# Designing a minibinder for a HEPN domain-containing protein

The target is a HEPN domain-containing protein from Cytophagales.

Target sequence: MAFDPRTLINVSKELQTGTTEAHYRSIINRAYYGAFGYIRNKLSIFVDTGSVHMEVIKTLANSESVNKRKISKRLETLFKKRKDADYKHNEQVKLHNCKFCIDEAEDLVKLFDEVD

Starting binder: MSEKERIKELAKEFYRLVEDYKEKLEESGLSEEKKEAIEKFFEKYLDLVYESEDLEEVKRLIKLFKERTTLLMQ

Co-folded model of the target and the binder:
Amino acid sequence: MAFDPRTLINVSKELQTGTTEAHYRSIINRAYYGAFGYIRNKLSIFVDTGSVHMEVIKTLANSESVNKRKISKRLETLFKKRKDADYKHNEQVKLHNCKFCIDEAEDLVKLFDEVD
Amino acid sequence: MSEKERIKELAKEFYRLVEDYKEKLEESGLSEEKKEAIEKFFEKYLDLVYESEDLEEVKRLIKLFKERTTLLMQ
Repeated sequence: MAFDPRTLINVSKELQTGTTEAHYRSIINRAYYGAFGYIRNKLSIFVDTGSVHMEVIKTLANSESVNKRKISKRLETLFKKRKDADYKHNEQVKLHNCKFCIDEAEDLVKLFDEVD
Repeated sequence: MSEKERIKELAKEFYRLVEDYKEKLEESGLSEEKKEAIEKFFEKYLDLVYESEDLEEVKRLIKLFKERTTLLMQ
């Protein structure tokens, strides 16, 4: 049976019981990959390169669907937040960043299902 | 839509607006010291909006944010 990436969003919610910055960074990472992984699987984009994130974003951005183009912009914002959480160790990650990323990841999955 | 759900939607829209301003700030010719001060201002307003449980307060905070940000980035 295939792994369901949306379960990563559930993990991000469970991590909210923690209050350290390491928890916050982990929450953002799990939320992003939940939404990204689900959408990538639905689009059947399985490129094995570091460019896969941008390929998903570009595929949505080039869609004739207005709603898919809106999803692309919002997913790109999440992607940037995930990169910040992973690599920008000199910047503080706060609880509002986590709340945004969890909610946005859930919304993007829902919106993609509605338009796909 | 409940007031709680509307606050949540406004907070998400505000977060995205702040991200747009961060991009504009990075492209500005302002000093690094001033950019740092403005980024702290952005973070303060994100905290205030996300901590609020009052829809009218959220609306006032967002309006004030836009007015002050316009002045700060001139």

All structures and outcomes here are computed predictions, not experimental measurements.

## 1. Position 22

The binder's Lys22, on its first helix, lies near the target's like-charged Lys81. Does arginine in place of Lys22 weaken or strengthen the predicted grip?

It strengthens it, and this variant becomes the best design so far. Arg22 still sits near Lys81, while the binder's Glu19 gains contact with the target's Thr77. These small shifts do not clearly explain the gain.

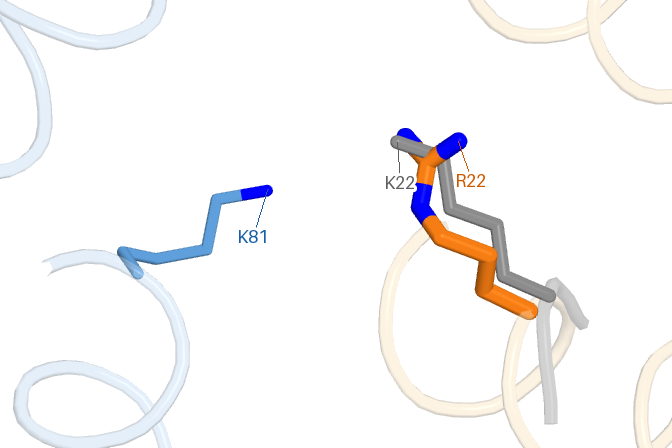
Arginine in place of Lys22 near Lys81, with the old side chain gray, the new one orange and target residues blue. Throughout, dashed lines are the polar contacts of just the one model drawn; the text follows the consensus of the predictions, so the two can differ.

## 2. Position 34

Lys34, on the binder's second helix, has no steady contact with the target. Is predicted binding impaired by arginine in its place?

No, it is preserved. Arginine keeps the charge and likewise stays clear of the target, which probably explains the tie. Lys34 stays.

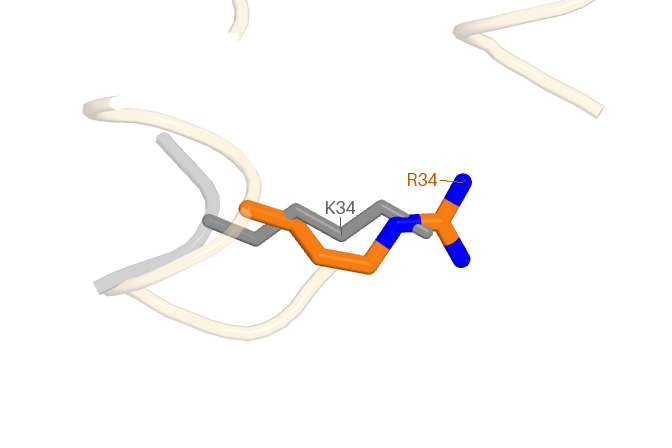
Arginine in place of Lys34, with no target residue close enough to draw.

## 3. Positions 8, 19, 43 and 50

This variant puts glutamate in place of Lys8, phenylalanine in place of Glu19, glycine in place of Glu43 and valine in place of Tyr50. The originals respectively pair with the target's Asp103, pair with its Lys81, hydrogen-bond to its His96, and rest against His96 and Lys99. True or false: predicted binding falls below the best design so far?

True, far below, and the variant is dropped. No reliable bound arrangement emerges. Lost charge pairing may contribute, but no single replacement can be blamed.

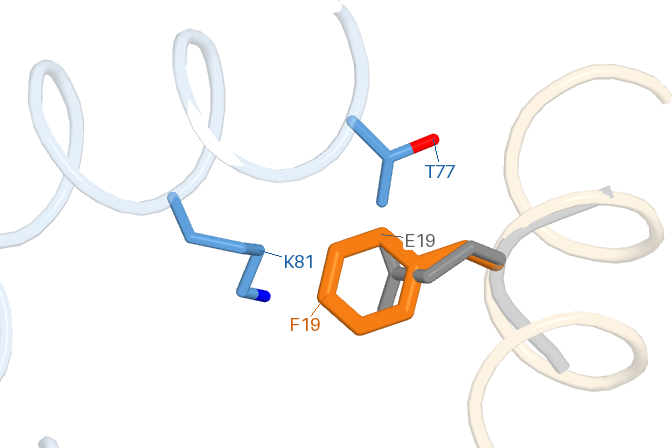
Phenylalanine in place of Glu19, overlaid beside the target's Thr77 and Lys81.

## 4. Positions 15, 16, 20 and 46

The binder's Tyr15 nestles among the target's Lys81, His96, Asn97 and Phe100. Its Arg16 pairs with Glu104, Asp20 pairs with Lys73, and Leu46 touches His96. Do glutamine, isoleucine, serine and isoleucine in their respective places weaken or strengthen the modelled grip?

They weaken it greatly and are discarded. The binder's placement becomes uncertain, plausibly because an aromatic ring and charged partners disappear together.

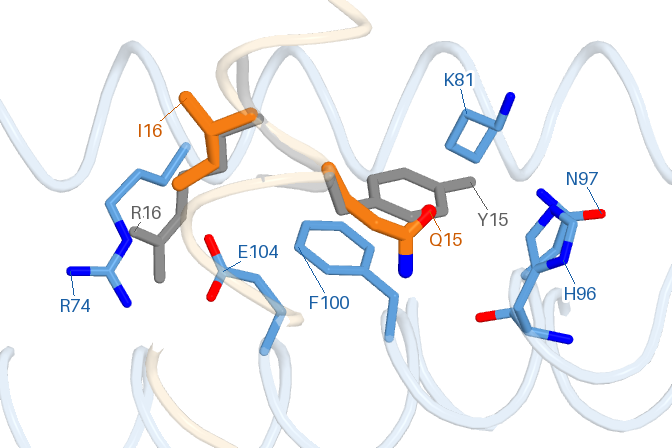
Glutamine in place of Tyr15 and isoleucine in place of Arg16, overlaid near the target's Lys81, Phe100 and Glu104.

## 5. Positions 16, 19, 46 and 50

Here the binder has leucine in place of Arg16, tryptophan in place of Glu19, tyrosine in place of Leu46 and leucine in place of Tyr50. The first two originals form salt bridges with the target's Glu104 and Lys81; the others lean on its His96. Is predicted binding impaired?

Yes, severely, so none is kept. No dependable complex is modelled, perhaps because greasy side chains cannot substitute for charge pairs.

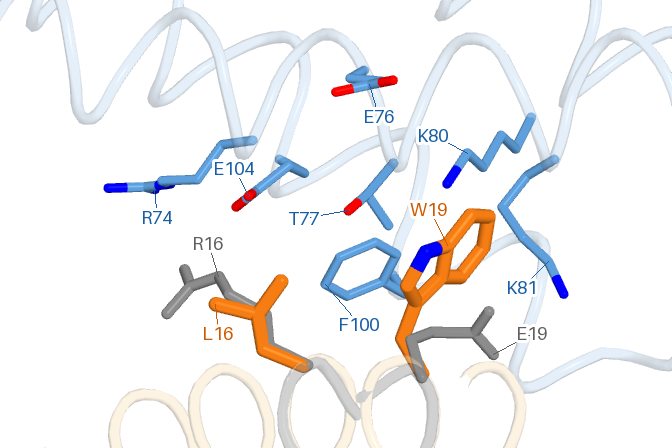
Tryptophan in place of Glu19 and leucine in place of Arg16, overlaid near the target's Lys81, Phe100 and Glu104.

## 6. Positions 8, 23, 46 and 50

The binder's Lys8 and Glu23 pair with the target's Asp103 and Lys80. Leu46 and Tyr50 touch its His96, and Tyr50 also meets Lys99. True or false: glutamate, phenylalanine, tyrosine and arginine in their respective places lower predicted binding?

True, by a wide margin, and the variant is set aside. Its position on the target is unresolved. Glu8 would face an acid and Arg50 a lysine, so repulsion is one possible cause.

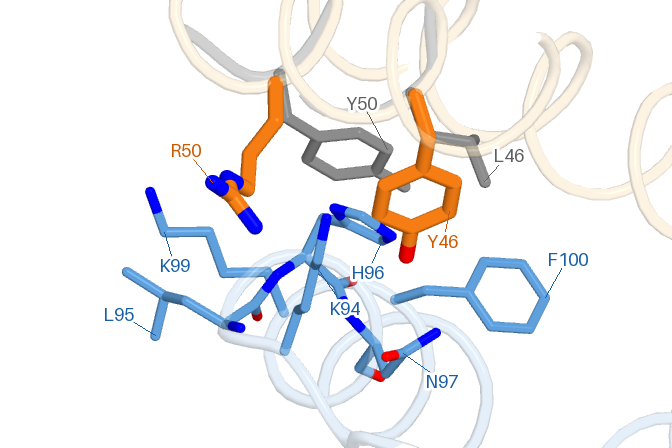
Arginine in place of Tyr50 and tyrosine in place of Leu46, overlaid near the target's His96 and Lys99.

## 7. Position 19

The binder's Glu19 touches the target's Thr77 and forms a salt bridge with its Lys81. Does lysine in place of Glu19 weaken or strengthen the expected grip?

It weakens it sharply, and Glu19 stays. This replacement alone leaves no credible docking, most likely because attraction to Lys81 turns into repulsion.

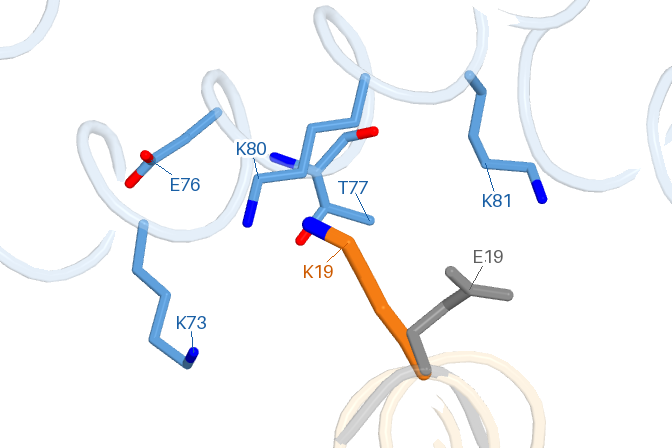
Lysine in place of Glu19, overlaid near the target's Thr77, Lys80 and Lys81.

## 8. Positions 16, 20, 23 and 47

The binder's Arg16, Asp20, Glu23 and Asp47 pair with the target's Glu104, Lys73, Lys80 and Lys94, respectively. Is computed binding impaired by isoleucine, asparagine, aspartate and alanine in their places?

Yes, it is impaired, and the variant is not kept. Ile16 still rests on the target's Phe100, but Asn20 and Asp23 have no steady partners, and Ala47 only grazes His96. The binder's Lys12 picks up Glu104, apparently too little to offset the lost salt bridges.

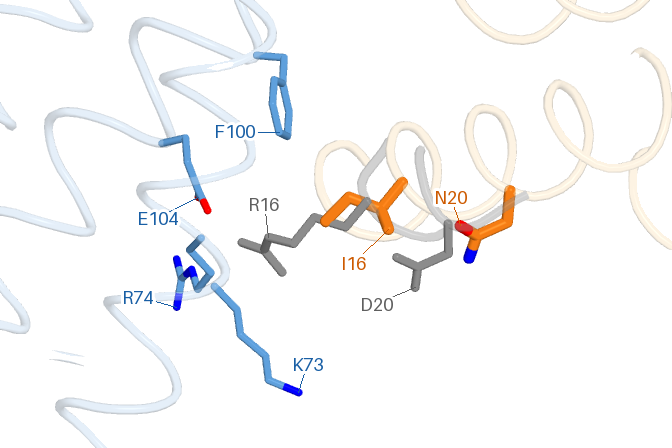
Isoleucine in place of Arg16 and asparagine in place of Asp20, near the target's Lys73, Phe100 and Glu104.

## 9. Position 12

The binder's Lys12 lies against the target's Phe100 and pairs with its Asp107. True or false: glutamate in place of Lys12 reduces predicted binding?

True, drastically, so it is rejected. The binder has no trustworthy placement. The target's Asp103, Glu104 and Asp107 cluster here and would probably repel another acid.

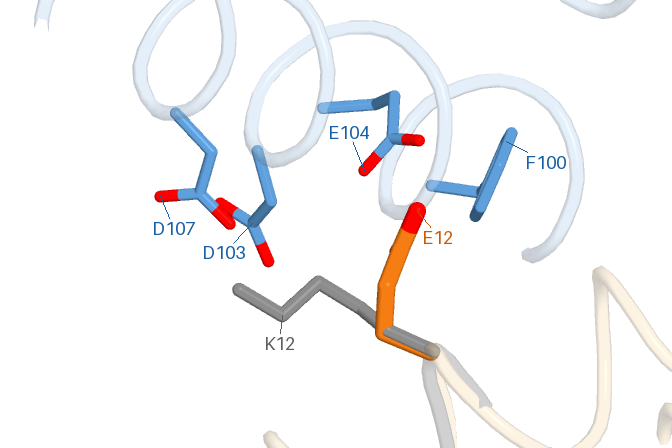
Glutamate in place of Lys12, overlaid near the target's Phe100, Asp103, Glu104 and Asp107.

## 10. Position 43

The binder's Glu43 hydrogen-bonds to the target's His96. Does glutamine in place of Glu43 weaken or strengthen the modelled grip?

Neither; it is essentially unchanged, and Glu43 stays. The amide keeps the hydrogen bond, suggesting that this contact does not need a charge.

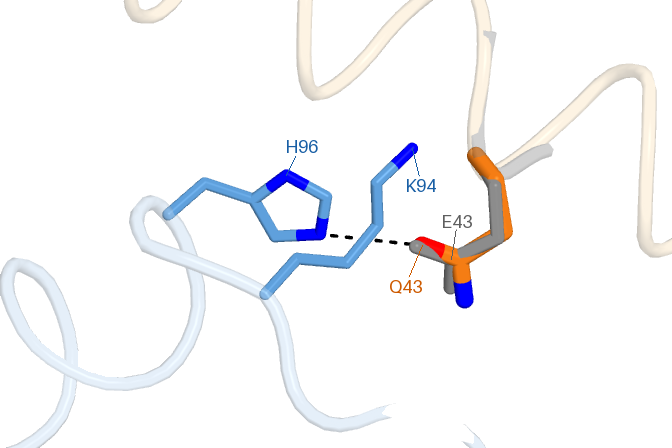
Glutamine in place of Glu43, beside the target's Lys94 and His96.

## 11. Position 15

The binder's Tyr15 hydrogen-bonds to the target's Lys81 and Asn97 and also presses against His96 and Phe100. Is predicted binding impaired by glutamine in its place?

Yes, heavily, and Tyr15 stays. No convincing complex remains. Glutamine can form hydrogen bonds too, so the broad ring is probably what it fails to replace.

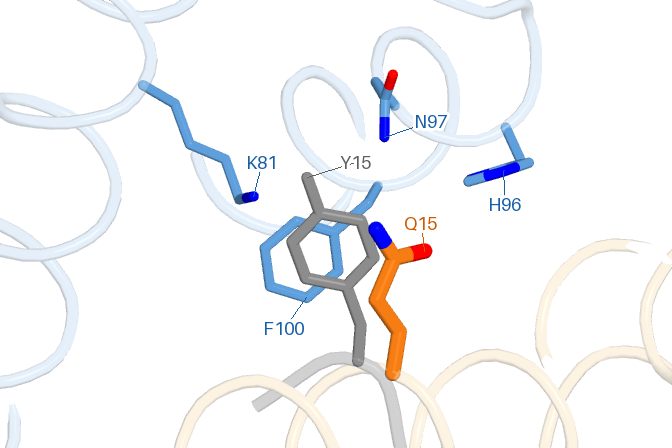
Glutamine in place of Tyr15, among the target's Lys81, His96, Asn97 and Phe100.

## 12. Position 23

The binder's Glu23 forms a salt bridge with the target's Lys80. True or false: with tyrosine in place of Glu23, expected binding declines?

False; it is about the same, and the best design so far stands. Tyr23 finds no lasting contact, so this salt bridge seems dispensable.

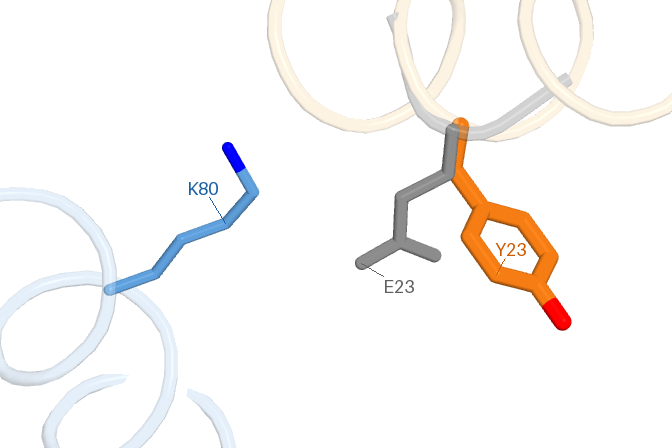
Tyrosine in place of Glu23, near the target's Lys80.

## 13. Positions 12, 16, 19 and 23

Along the binder's first helix, Lys12, Arg16, Glu19 and Glu23 pair with the target's Asp107, Glu104, Lys81 and Lys80. Do glutamate, glutamine, threonine and proline in their respective places weaken or strengthen the predicted grip?

They weaken it greatly and are dropped. The binder docks differently, with none of the new residues steadily touching the target. Glu12 was already harmful alone, and proline may also disturb the helix.

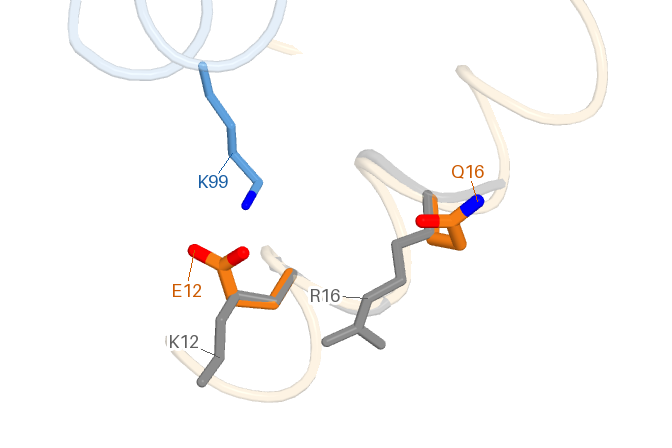
Glutamine in place of Arg16 and glutamate in place of Lys12, with the binders superimposed and the target's Lys99 drawn.

## 14. Positions 8, 43, 46 and 50

This variant has arginine in place of Lys8, aspartate in place of Glu43, phenylalanine in place of Leu46 and leucine in place of Tyr50. Lys8 pairs with the target's Asp103, and the other originals surround its His96. Is modelled binding impaired?

Yes, badly, and the variant is discarded without a reliable docking. Every charge is conserved, so altered shape around His96 is a plausible, though unproven, cause.

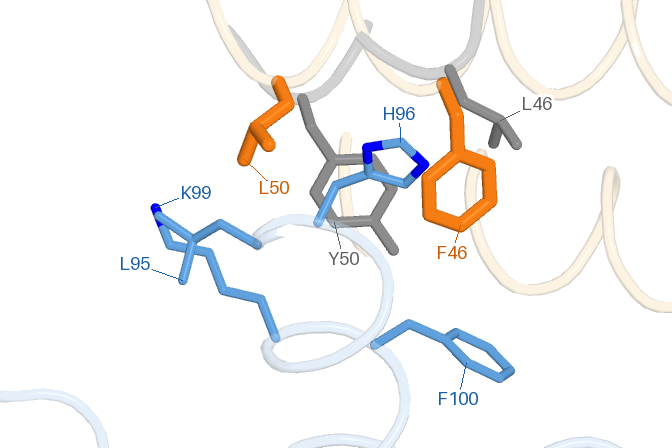
Leucine in place of Tyr50 and phenylalanine in place of Leu46, near the target's His96, Lys99 and Phe100.

## 15. Positions 8, 12, 19 and 46

The binder's Lys8, Lys12 and Glu19 pair with the target's Asp103, Asp107 and Lys81, while Leu46 touches its His96. True or false: histidine, phenylalanine, arginine and isoleucine in their respective places lower predicted binding?

True, steeply, and none is carried forward. The bound arrangement is uncertain. Arg19 repeats the charge reversal seen with lysine, which might suffice to explain the loss.

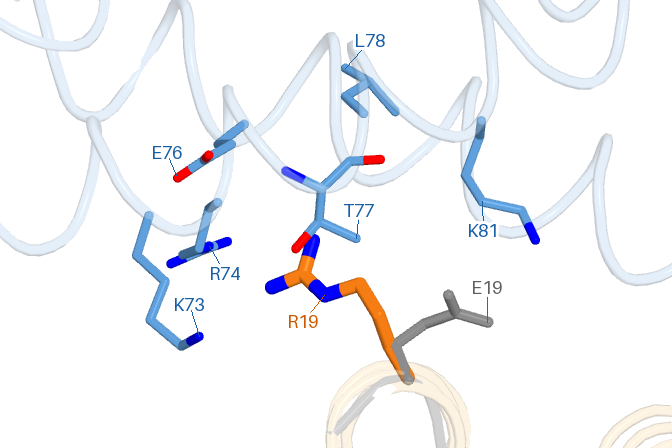
Arginine in place of Glu19, overlaid near the target's Arg74, Thr77 and Lys81.

## 16. Position 12

The binder's Lys12 touches the target's Phe100 and bridges to its Asp107. Does methionine in place of Lys12 weaken or strengthen the computed grip?

It strengthens it, giving a new best design so far. Met12 lies across the target's Phe100, Asp103 and Glu104, although the binder's Lys8 loses its salt bridge to Asp103. A flexible, nonpolar chain seems to cover this patch well without the repulsion glutamate would bring.

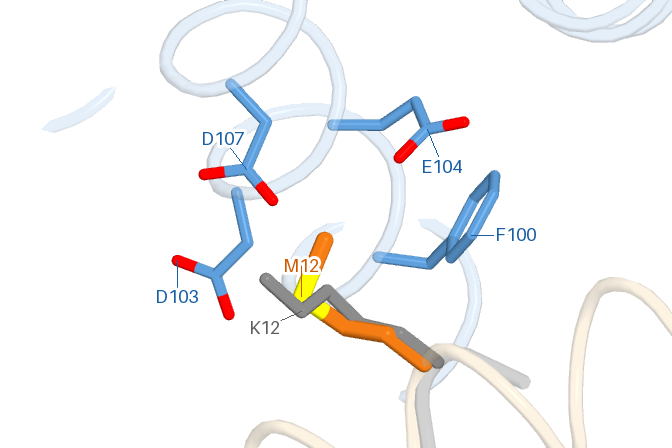
Methionine in place of Lys12, beside the target's Phe100, Asp103, Glu104 and Asp107.

## 17. Positions 19, 21, 40 and 43

Now the binder has aspartate in place of both Glu19 and Glu43, lysine in place of Tyr21 and alanine in place of Lys40. Glu19 pairs with the target's Lys81 and Glu43 bonds to its His96; the other two make no steady contact. Is predicted binding impaired?

Not at all; it is enhanced, and all four replacements are kept. Asp19 holds on to Lys81, while Asp43 touches His96 and takes over the salt bridge to the target's Lys94 from the binder's Asp47. Lys21 and Ala40 stay off the target. The binder's Lys8 now pairs with Asp107, and its Tyr50 reaches Phe100. Shorter acids may let the helices settle better, but individual contributions are unknown.

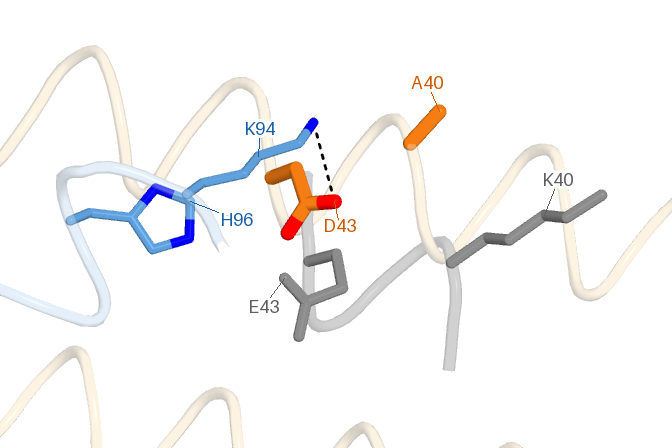
Aspartate in place of Glu43 and alanine in place of Lys40, near the target's Lys94 and His96.

## 18. Positions 8, 12, 19 and 47

The binder's Lys8 and Asp19 pair with the target's Asp107 and Lys81, Met12 covers its Phe100, and Asp47 bonds to its His96. True or false: leucine in place of Lys8, asparagine in place of Met12, glutamate in place of Asp19 and glutamine in place of Asp47 reduce expected binding?

True, greatly, so the variant is dropped. Glu19 keeps its salt bridge, and Asn12 touches Phe100 and hydrogen-bonds to Asp103. However, Leu8 and Gln47 merely brush the target, and the binder's Asp43 loses Lys94. These losses probably add up.

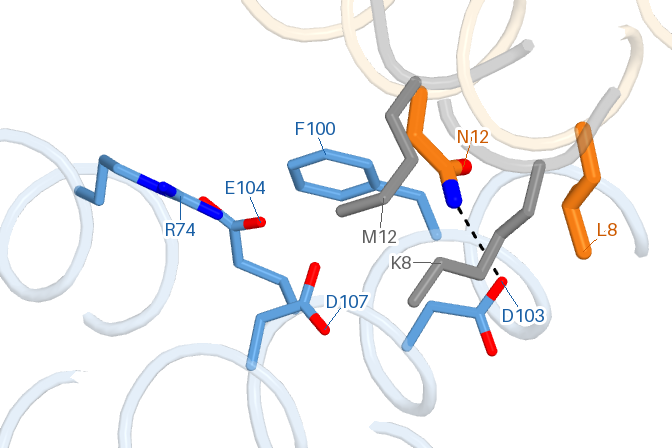
Asparagine in place of Met12 and leucine in place of Lys8, near the target's Phe100, Asp103 and Asp107.

## 19. Position 50

The binder's Tyr50 rests against the target's His96, Lys99 and Phe100. Does tryptophan in place of Tyr50 weaken or strengthen the predicted grip?

It weakens it greatly, and Tyr50 stays. Trp50 touches the same residues, so the contacts do not explain the loss; the larger ring may simply fit less well.

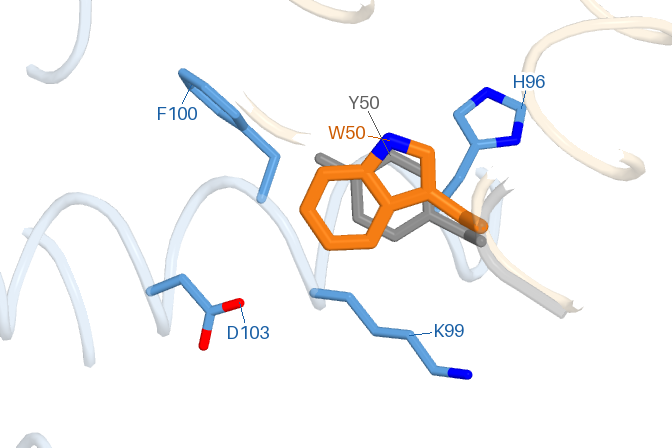
Tryptophan in place of Tyr50, beside the target's His96, Lys99 and Phe100.

## What this target wants from a binder

The best design overall is variant 17, which carries Met12, Asp19, Lys21, Arg22, Ala40 and Asp43. It is predicted to bind far better than the starting binder, with a confidently modelled interface.

Final binder: MSEKERIKELAMEFYRLVDDKREKLEESGLSEEKKEAIEAFFDKYLDLVYESEDLEEVKRLIKLFKERTTLLMQ

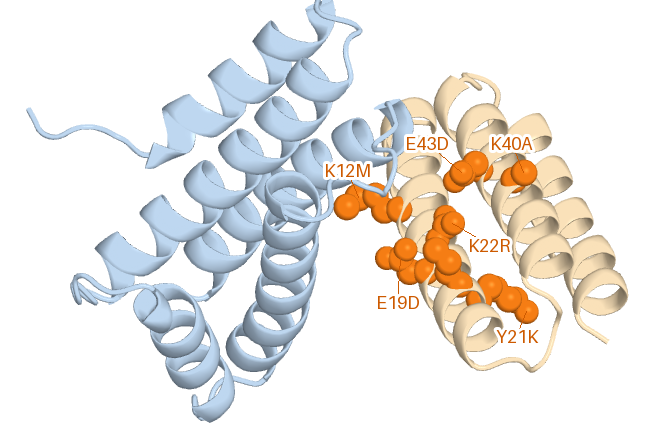
The final complex, with the target pale blue, the binder pale orange and side chains that differ from the start as orange spheres.

The predictions favor a close fit around the target's His96 and Phe100. On the binder, that means tyrosine at 15, which also hydrogen-bonds to the target's Asn97, methionine at 12 and tyrosine at 50. The binder's Leu46 and Asp47 complete the contact with His96, though neither was changed alone.

Around this center, the predictions favor complementary charges. The binder's acid at 19, facing the target's Lys81, has the clearest support. Its Asp43, Lys8 and Arg16 pair with the target's Lys94, Asp107 and Glu104, but their separate worth is less certain. Arginine at 22 is preferred to lysine for unclear reasons, while positions 23 and 34 tolerated the single replacements tried.

The predictions argue against a positive charge at binder position 19, an acid at 12, giving up the ring at 15, and enlarging Tyr50 to tryptophan.